The target was 60S ribosomal protein L27 from Mesangiospermae.

Target sequence: MVKFLKPNKAVIVLQGRYAGRKAVIIRAFDDGTRDRAYGHCLVAGIKKYPAKVIRKDSAKKTAKKSRVKAFIKLVNYRHLMPTRYTLDVDLKDVVTIDSLQSKDKKVSAAKETKKRFEERFKTGKNRWFFTKLRF

Starting minibinder sequence: GEEEEEEYERLLDEVDDLMEEAGFDSKKSEKNFKEFKKELEKVTDERDRLWELILKAPKKDQDKYYIQLLRLYIKVLKEFLKEKKKEEKQ

A model of the two together, with the target as the first chain:
Amino acid sequence: MVKFLKPNKAVIVLQGRYAGRKAVIIRAFDDGTRDRAYGHCLVAGIKKYPAKVIRKDSAKKTAKKSRVKAFIKLVNYRHLMPTRYTLDVDLKDVVTIDSLQSKDKKVSAAKETKKRFEERFKTGKNRWFFTKLRF
Amino acid sequence: GEEEEEEYERLLDEVDDLMEEAGFDSKKSEKNFKEFKKELEKVTDERDRLWELILKAPKKDQDKYYIQLLRLYIKVLKEFLKEKKKEEKQ
């Protein structure tokens, strides 16, 4: 059965520092964990969105506009709004619970997530995800 | 079931349509989202109740609660859009 908070589902974060930001679910913990007794998701999201890139842009201008900043966070189910979109960027090997254990691991995982988001953005796929929410 | 799956997908399309309709001046985007959150906070008790039902219910019954949760979000989006349209006409 379809559950709207599954891996690869794109969601909008509703609360916290990154409220209003688009994110993708990496892993869901329906029954919670020892540290968090409520349903929550490990998500990777967009901290800073890329600018629009057109074919006339030089390689240098394209690279500058294509920069993305990412965040990684555990978010309560209640603070995620599902969308119809999915994002199949493979992040399971990079974004894990262990990635959140220290500042160094968070920075490393966010840096790799940034690279993979930038690669996907440059293909032109998943444009909705890389576009700032226009509420 | 498959009927519930189809309704779920239709409701997600409606959410996307409502968010696209809300296409506001990007300068006000953060303010507008904060106002949407205020409307969402008015239904916190019902959202939390639906999540408890989803997490405790037998798998067979979970889809109907997911659908109710999506309808709750749609109601909040529609109410938010009504308020924004009134402000624009003033």

All structures and binding effects described here were computed, and would need to be confirmed by experiment.

In the first trial, R47F, a change in helix 2 of the binder, was predicted to reduce binding. R47 had rested against target R78 and formed a hydrogen bond to its backbone. A phenylalanine side chain cannot donate that bond, which may account for the loss, but the variant could not be placed reliably on the target and its contacts remained unknown. The starting design stayed as the parent sequence, the best design so far, on which the next change was made.

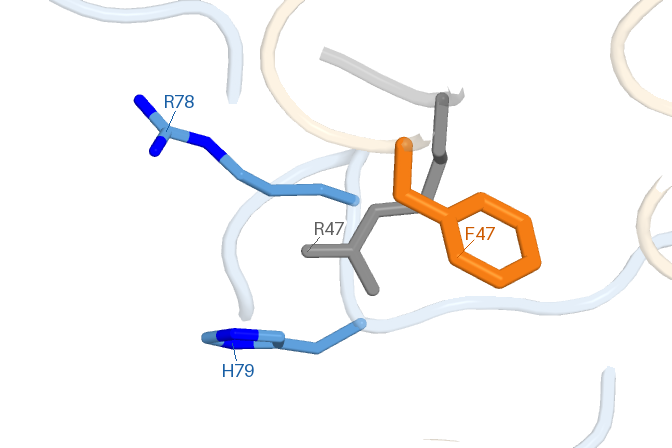
The R47F change, with the old side chain in gray, the new one in orange, and target residues R78 and H79 in blue. Here and below, any dashes link polar atoms that lie close in one sampled model; a bond that most other predictions lack is treated as absent in the text.

Introduced into the parent sequence, F24W produced no net change in computed binding. Binder F24, in the loop after helix 1, had only grazed the target's C-terminal residues, R134 and F135. The larger tryptophan ring settled against F135, but this aromatic contact apparently added little, and the change was not kept.

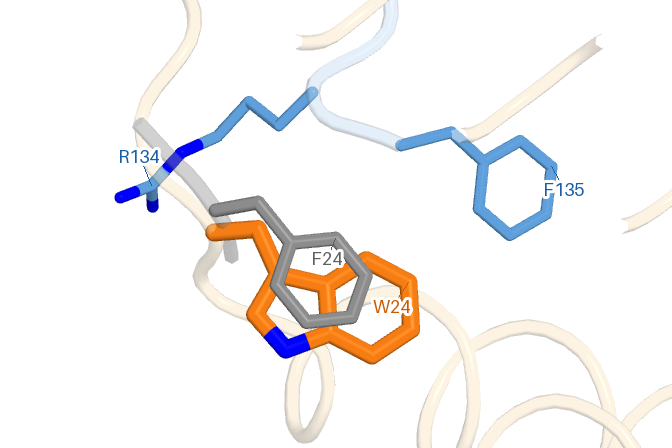
The F24W change beside target residues R134 and F135.

For Y66H, in helix 3, the prediction was a gain in affinity. The tyrosine had lain against target K3 and F4, whereas the smaller histidine lay against V2 and F4. Binder E5 and D63 gained hydrogen bonds to the backbone of target M1 and V2, respectively, while some packing on target Y77 and R78 was lost. A better fit around the target's N-terminus may have outweighed that cost. Y66H was carried forward.

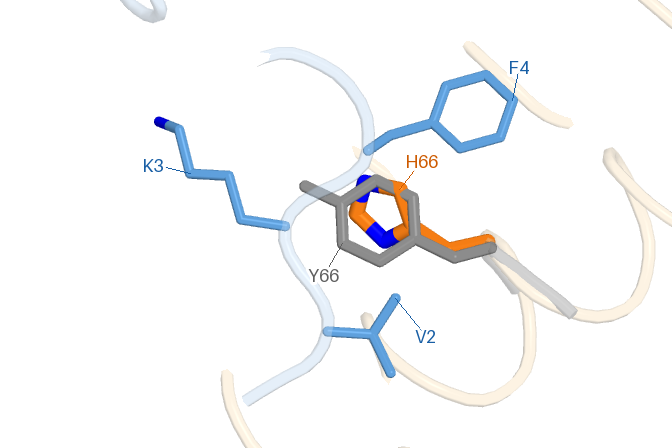
The Y66H change with target residues V2, K3 and F4.

In this binder, the loop change F24R was predicted to boost binding. F24 had by now been packing against target R134, and the arginine only brushed that residue, so its own contacts did not explain the gain. The benefit may have come from adjustments elsewhere: binder V15 met target M81, the backbone of binder D13 bonded to target R84, and binder E5 exchanged its bond to target M1 for a salt bridge with K3. Binder D16 lost its hydrogen bond to target Y85. F24R joined Y66H in the parent sequence.

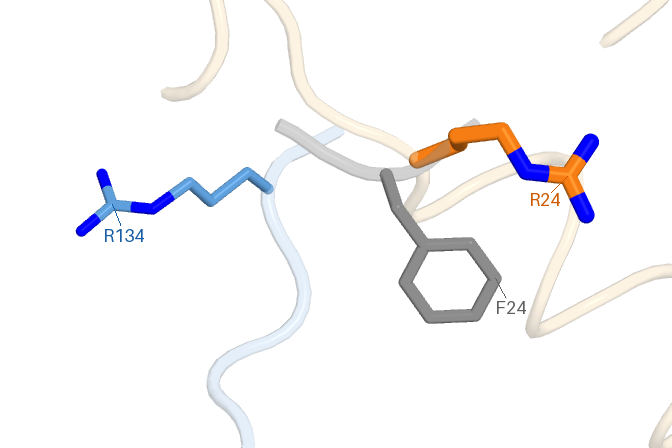
The F24R change near target residue R134.

When made in that sequence, K27G produced a gain in modelled binding to the target. Neither lysine nor glycine at this loop position held a lasting contact, but the neighbouring binder residues gained some. G23 formed a backbone-to-backbone hydrogen bond with target F135, S26 bonded to the same residue's backbone, and D25 packed against target R134. Glycine permits backbone angles that other residues disfavor, and plausibly let the loop fit around the target's C-terminus, at the expense of packing by binder A22 and S29. K27G was retained.

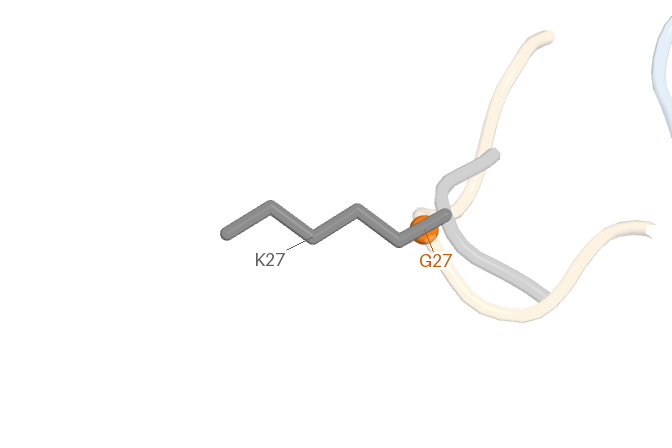
The K27G change, with no target residue close enough to be drawn.

The estimate for K37Q, in helix 2, was a large loss in predicted affinity. K37 had made no persistent contact, while the glutamine formed a hydrogen bond to the backbone of target L14. However, binder G23 and S26 lost their bonds to target F135, and binder M19 left target L133. The new bond seemed a poor exchange for that hold on the C-terminus, and K37 was kept.

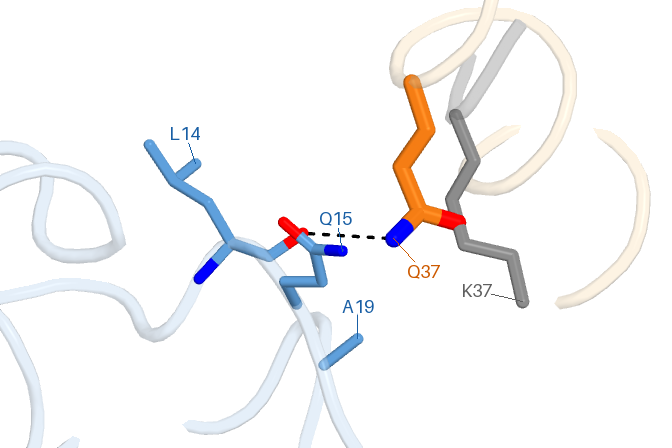
The K37Q change with target residues L14, Q15 and A19.

In the same helix, L40H was predicted to reduce binding sharply. Both leucine and histidine packed against target L14, but with histidine present, binder Y73 lost L14 and met target P82, and binder S26 lost its bond to target F135. A polar imidazole ring was probably a poor partner for the aliphatic side chain of L14. The change was discarded.

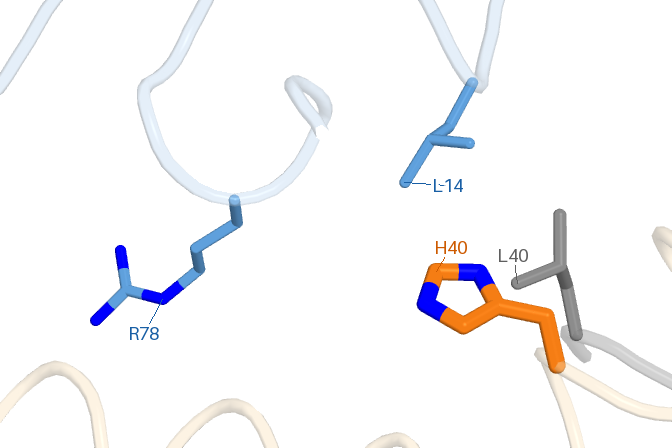
The L40H change with target residues L14 and R78.

Introduced into the parent sequence, the reversion H66Y produced no appreciable change in computed binding. Tyrosine covered target V2, K3 and F4, as histidine did in this background, and added a hydrogen bond to the K3 backbone. Against this, binder E5 lost its salt bridge with target K3, and binder I54 parted from target V2. The earlier advantage of histidine thus appeared to depend on the surrounding sequence. H66 stayed.

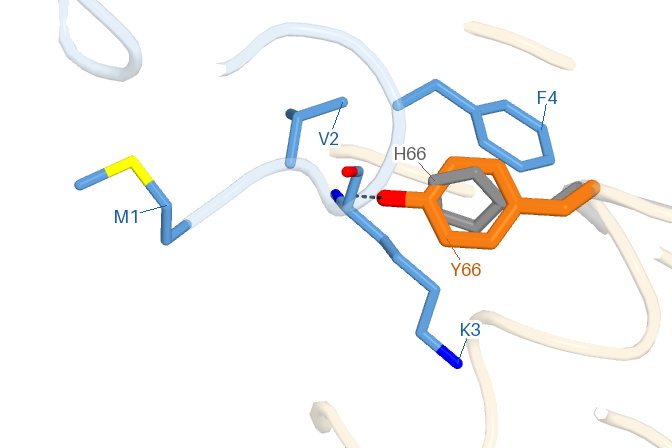
The H66Y change with target residues M1, V2, K3 and F4.

For L12Y, in helix 1, the prediction pointed to a loss in affinity. Tyrosine preserved the leucine's packing against target P82, T83 and R84 and added a hydrogen bond to the T83 backbone. These contacts did not account for the loss, although a bulkier, more polar side chain may have fitted the site less comfortably. Leucine was retained.

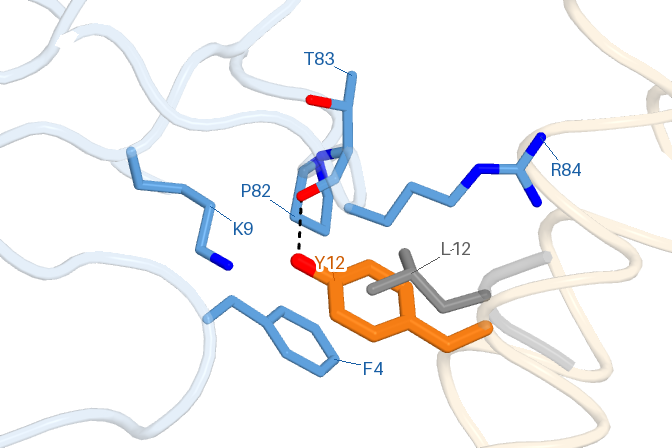
The L12Y change with target residues F4, K9, P82, T83 and R84.

In the binder's loop, D25E was predicted to reduce binding greatly. The aspartate had rested against target R134, whereas glutamate, with the same charge and an extra methylene group, found no stable partner. Helix 1 contacts also changed, with binder D16 trading target T83 for Y85 and binder V15 leaving target M81. Negative charge alone was evidently insufficient, and side-chain length seemed to matter. The change was rejected.

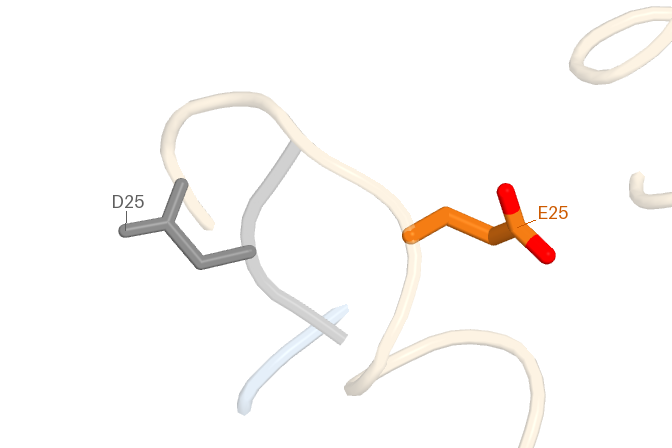
The D25E change, with the old binder laid onto the new pose and no target residue close enough to be drawn.

Placed in the parent sequence, the adjacent change S26V produced a large loss in modelled binding. The serine had bonded to the backbone of target F135, but valine, which has no hydroxyl group, merely skimmed target R134. The backbone bond between binder G23 and target F135 also disappeared, suggesting that a small polar residue here supported the loop's wider hydrogen bonding. S26 remained.

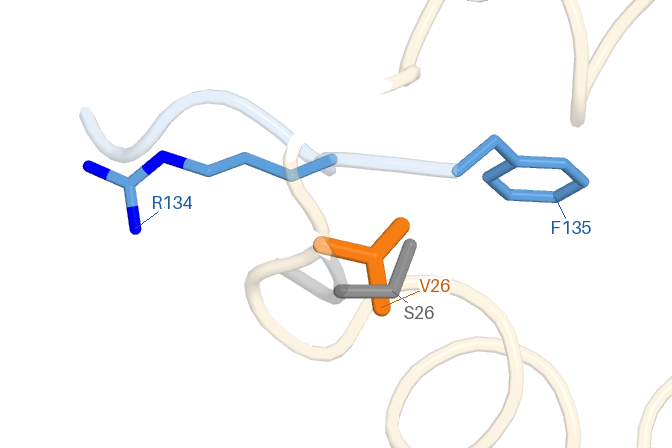
The S26V change beside target residues R134 and F135.

The result for L69K, in helix 3, was a steep fall in predicted affinity. Leucine had packed against target F4, while lysine held no consistent contact. Binder Y8 also separated from target K3, and binder V15 from target M81. Placing a charge among the nonpolar groups around F4 was probably costly, and the change was not adopted.

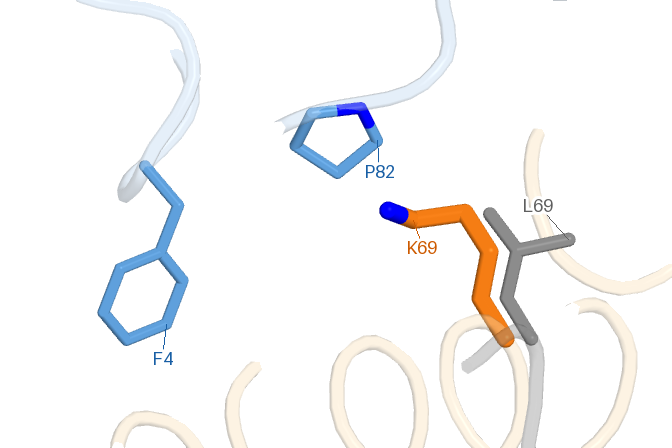
The L69K change with target residues F4 and P82.

In this binder, the helix 1 change Y8E was predicted to leave binding essentially unaltered. Tyrosine had lain across target K3 and F4, and glutamate instead formed a salt bridge with K3. Target F4 also lost binder L69 but gained binder I54. The charge pairing may have roughly compensated for the missing aromatic surface. With no advantage gained, Y8 was kept.

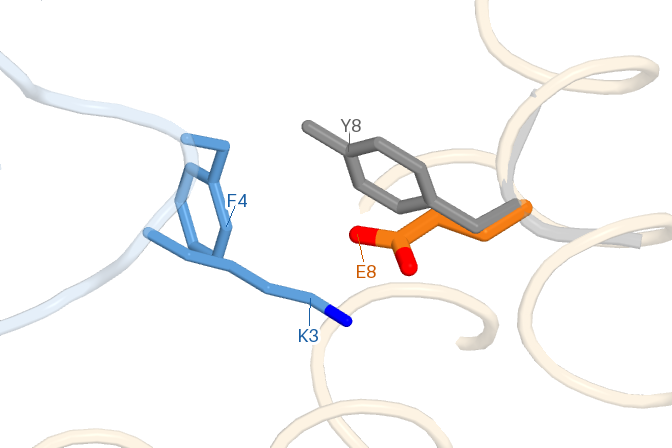
The Y8E change beside target residues K3 and F4.

Introduced into the loop of the parent sequence, D25K produced a large loss in computed binding. Lysine gave up the aspartate's contact with target R134, and binder D13 and D17 lost a backbone hydrogen bond and a salt bridge, respectively, with target R84. Repulsion from R134 could have contributed, but since glutamate had also fared badly, a need for aspartate's short side chain better explained both variants. D25 was retained.

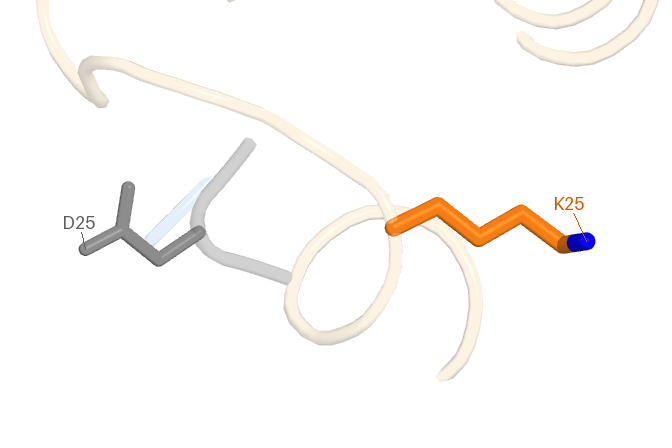
The D25K change, with the old binder superimposed on the new pose and no target residue near enough to show.

For F33Y, in helix 2, the calculation indicated a loss in predicted affinity. The ring still packed against target A19, G20 and F135, and it now also touched target L14 and bonded to its backbone. Meanwhile, binder G23 and S26 lost their hydrogen bonds to target F135, as did binder S29 to target R134. As with K37Q, a bond to L14 seemed not to repay the disruption at the C-terminus, and the change was dropped.

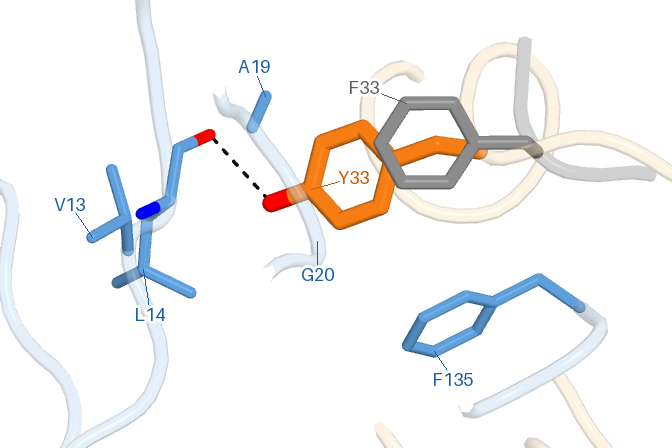
The F33Y change with target residues V13, L14, A19, G20 and F135.

In helix 3, L69I did not appreciably alter predicted binding. Isoleucine failed to maintain the leucine's contact with target F4, and binder W51 lost that partner too. Because both isoleucine and lysine gave up F4 but only lysine was penalized, nonpolar character at this position appeared more important than the contact itself. The parent sequence kept L69.

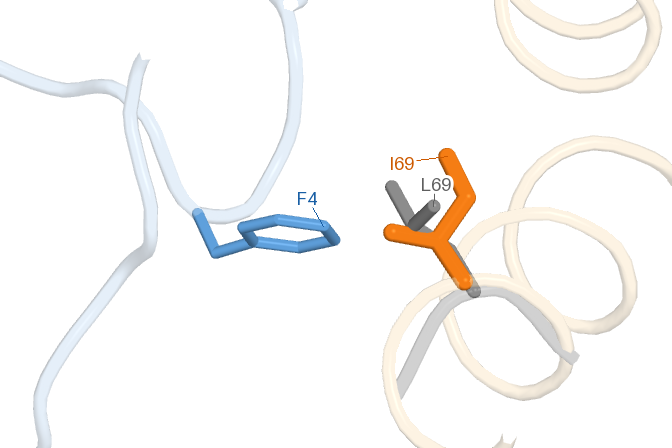
The L69I change near target residue F4.

When made in the parent sequence, H66F produced a large loss in modelled binding to the target. Histidine had spanned target V2, K3 and F4, whereas phenylalanine lay against F4 and P82, and the distant bond between binder G23 and target F135 was lost. Tyrosine had been tolerated here, so ring size was an unlikely cause. A polar group on the ring may have helped hold it along the target's N-terminus. H66 was preserved.

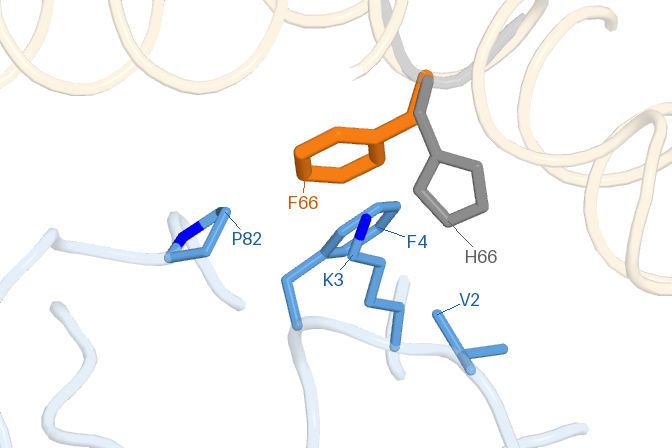
The H66F change with target residues V2, K3, F4 and P82.

The prediction for G23P, at the end of helix 1, was a loss in affinity. Glycine had formed backbone hydrogen bonds with target R134 and F135, which proline scarcely reached. Proline lacks an amide hydrogen and restricts the backbone, and either property could have broken this pairing. A new backbone bond from binder E20 to target R134 apparently did not compensate, and G23 stayed.

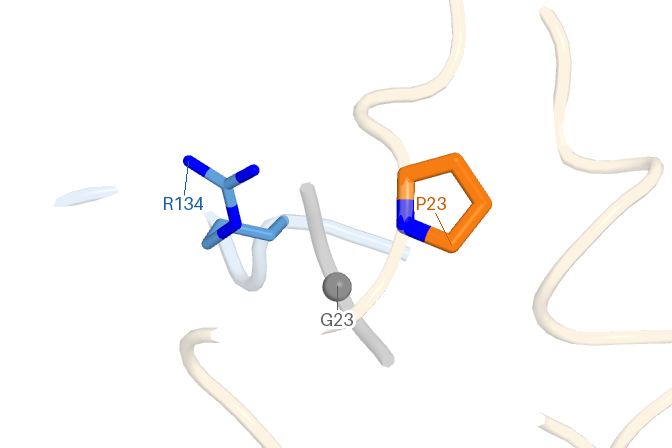
The G23P change near target residue R134, with the old binder laid onto the new pose.

In this binder, the helix 3 change K75R was predicted to make no real difference to binding. Neither residue engaged the target in a sustained way, and the only new contact was between binder Y73 and target P82. This was consistent with a charge-conserving change away from the interface, and it was not carried forward.

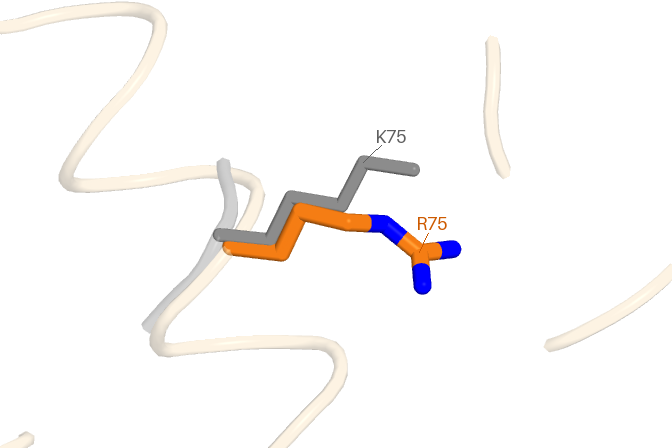
The K75R change, with no target residue close enough to be drawn.

The best design overall combined F24R, K27G and Y66H. Its predicted binding was far better than that of the starting design, and its interface was modelled with confidence.

Final sequence: GEEEEEEYERLLDEVDDLMEEAGRDSGKSEKNFKEFKKELEKVTDERDRLWELILKAPKKDQDKYHIQLLRLYIKVLKEFLKEKKKEEKQ

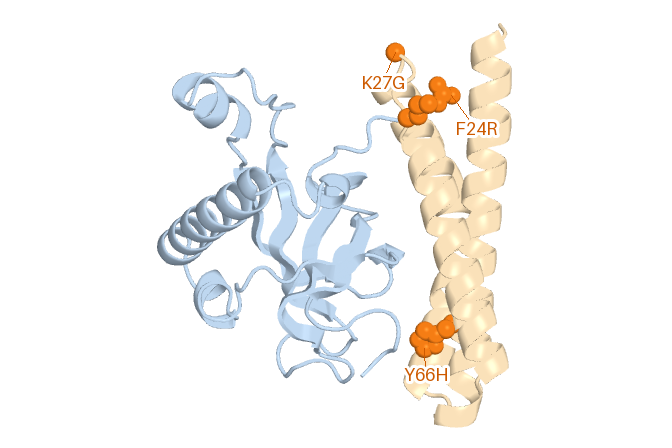
The whole final complex, with the target in pale blue, the binder in pale orange, and the side chains that differ from the start as orange spheres.

Taken together, the predictions favored a binder that held both ends of the target chain and the surface between them. At target R134 and F135, they favored small residues in and beside the binder's loop: G23 for backbone pairing, the short D25, the hydroxyl-bearing S26 and a flexible G27. Arginine was preferred to phenylalanine at position 24, despite little direct contact. Nonpolar binder residues M19, F33, F36 and F80 surrounded target F135, while binder L40 and Y73 covered target L14.

At the target's N-terminus, the predictions favored a ring with a polar group, histidine or tyrosine, at binder position 66 and an aliphatic residue at 69, while position 8 accepted tyrosine or glutamate. Between the termini, binder L12 lay along target P82 to R84, and the acidic binder residues D13, D16 and D17 paired with R84. Binder R47, D48 and W51 gathered around target R78. Of these central positions, only 12 and 47 were varied, and each fared worse with an aromatic replacement.

The predictions also disfavored histidine at binder position 40, lysine at 69, phenylalanine at 66, and longer, branched or rigid replacements at 25, 26 and 23, respectively. An added hydrogen bond did not by itself improve computed binding, and was best avoided where it came at the expense of the bonds holding the target's C-terminal backbone.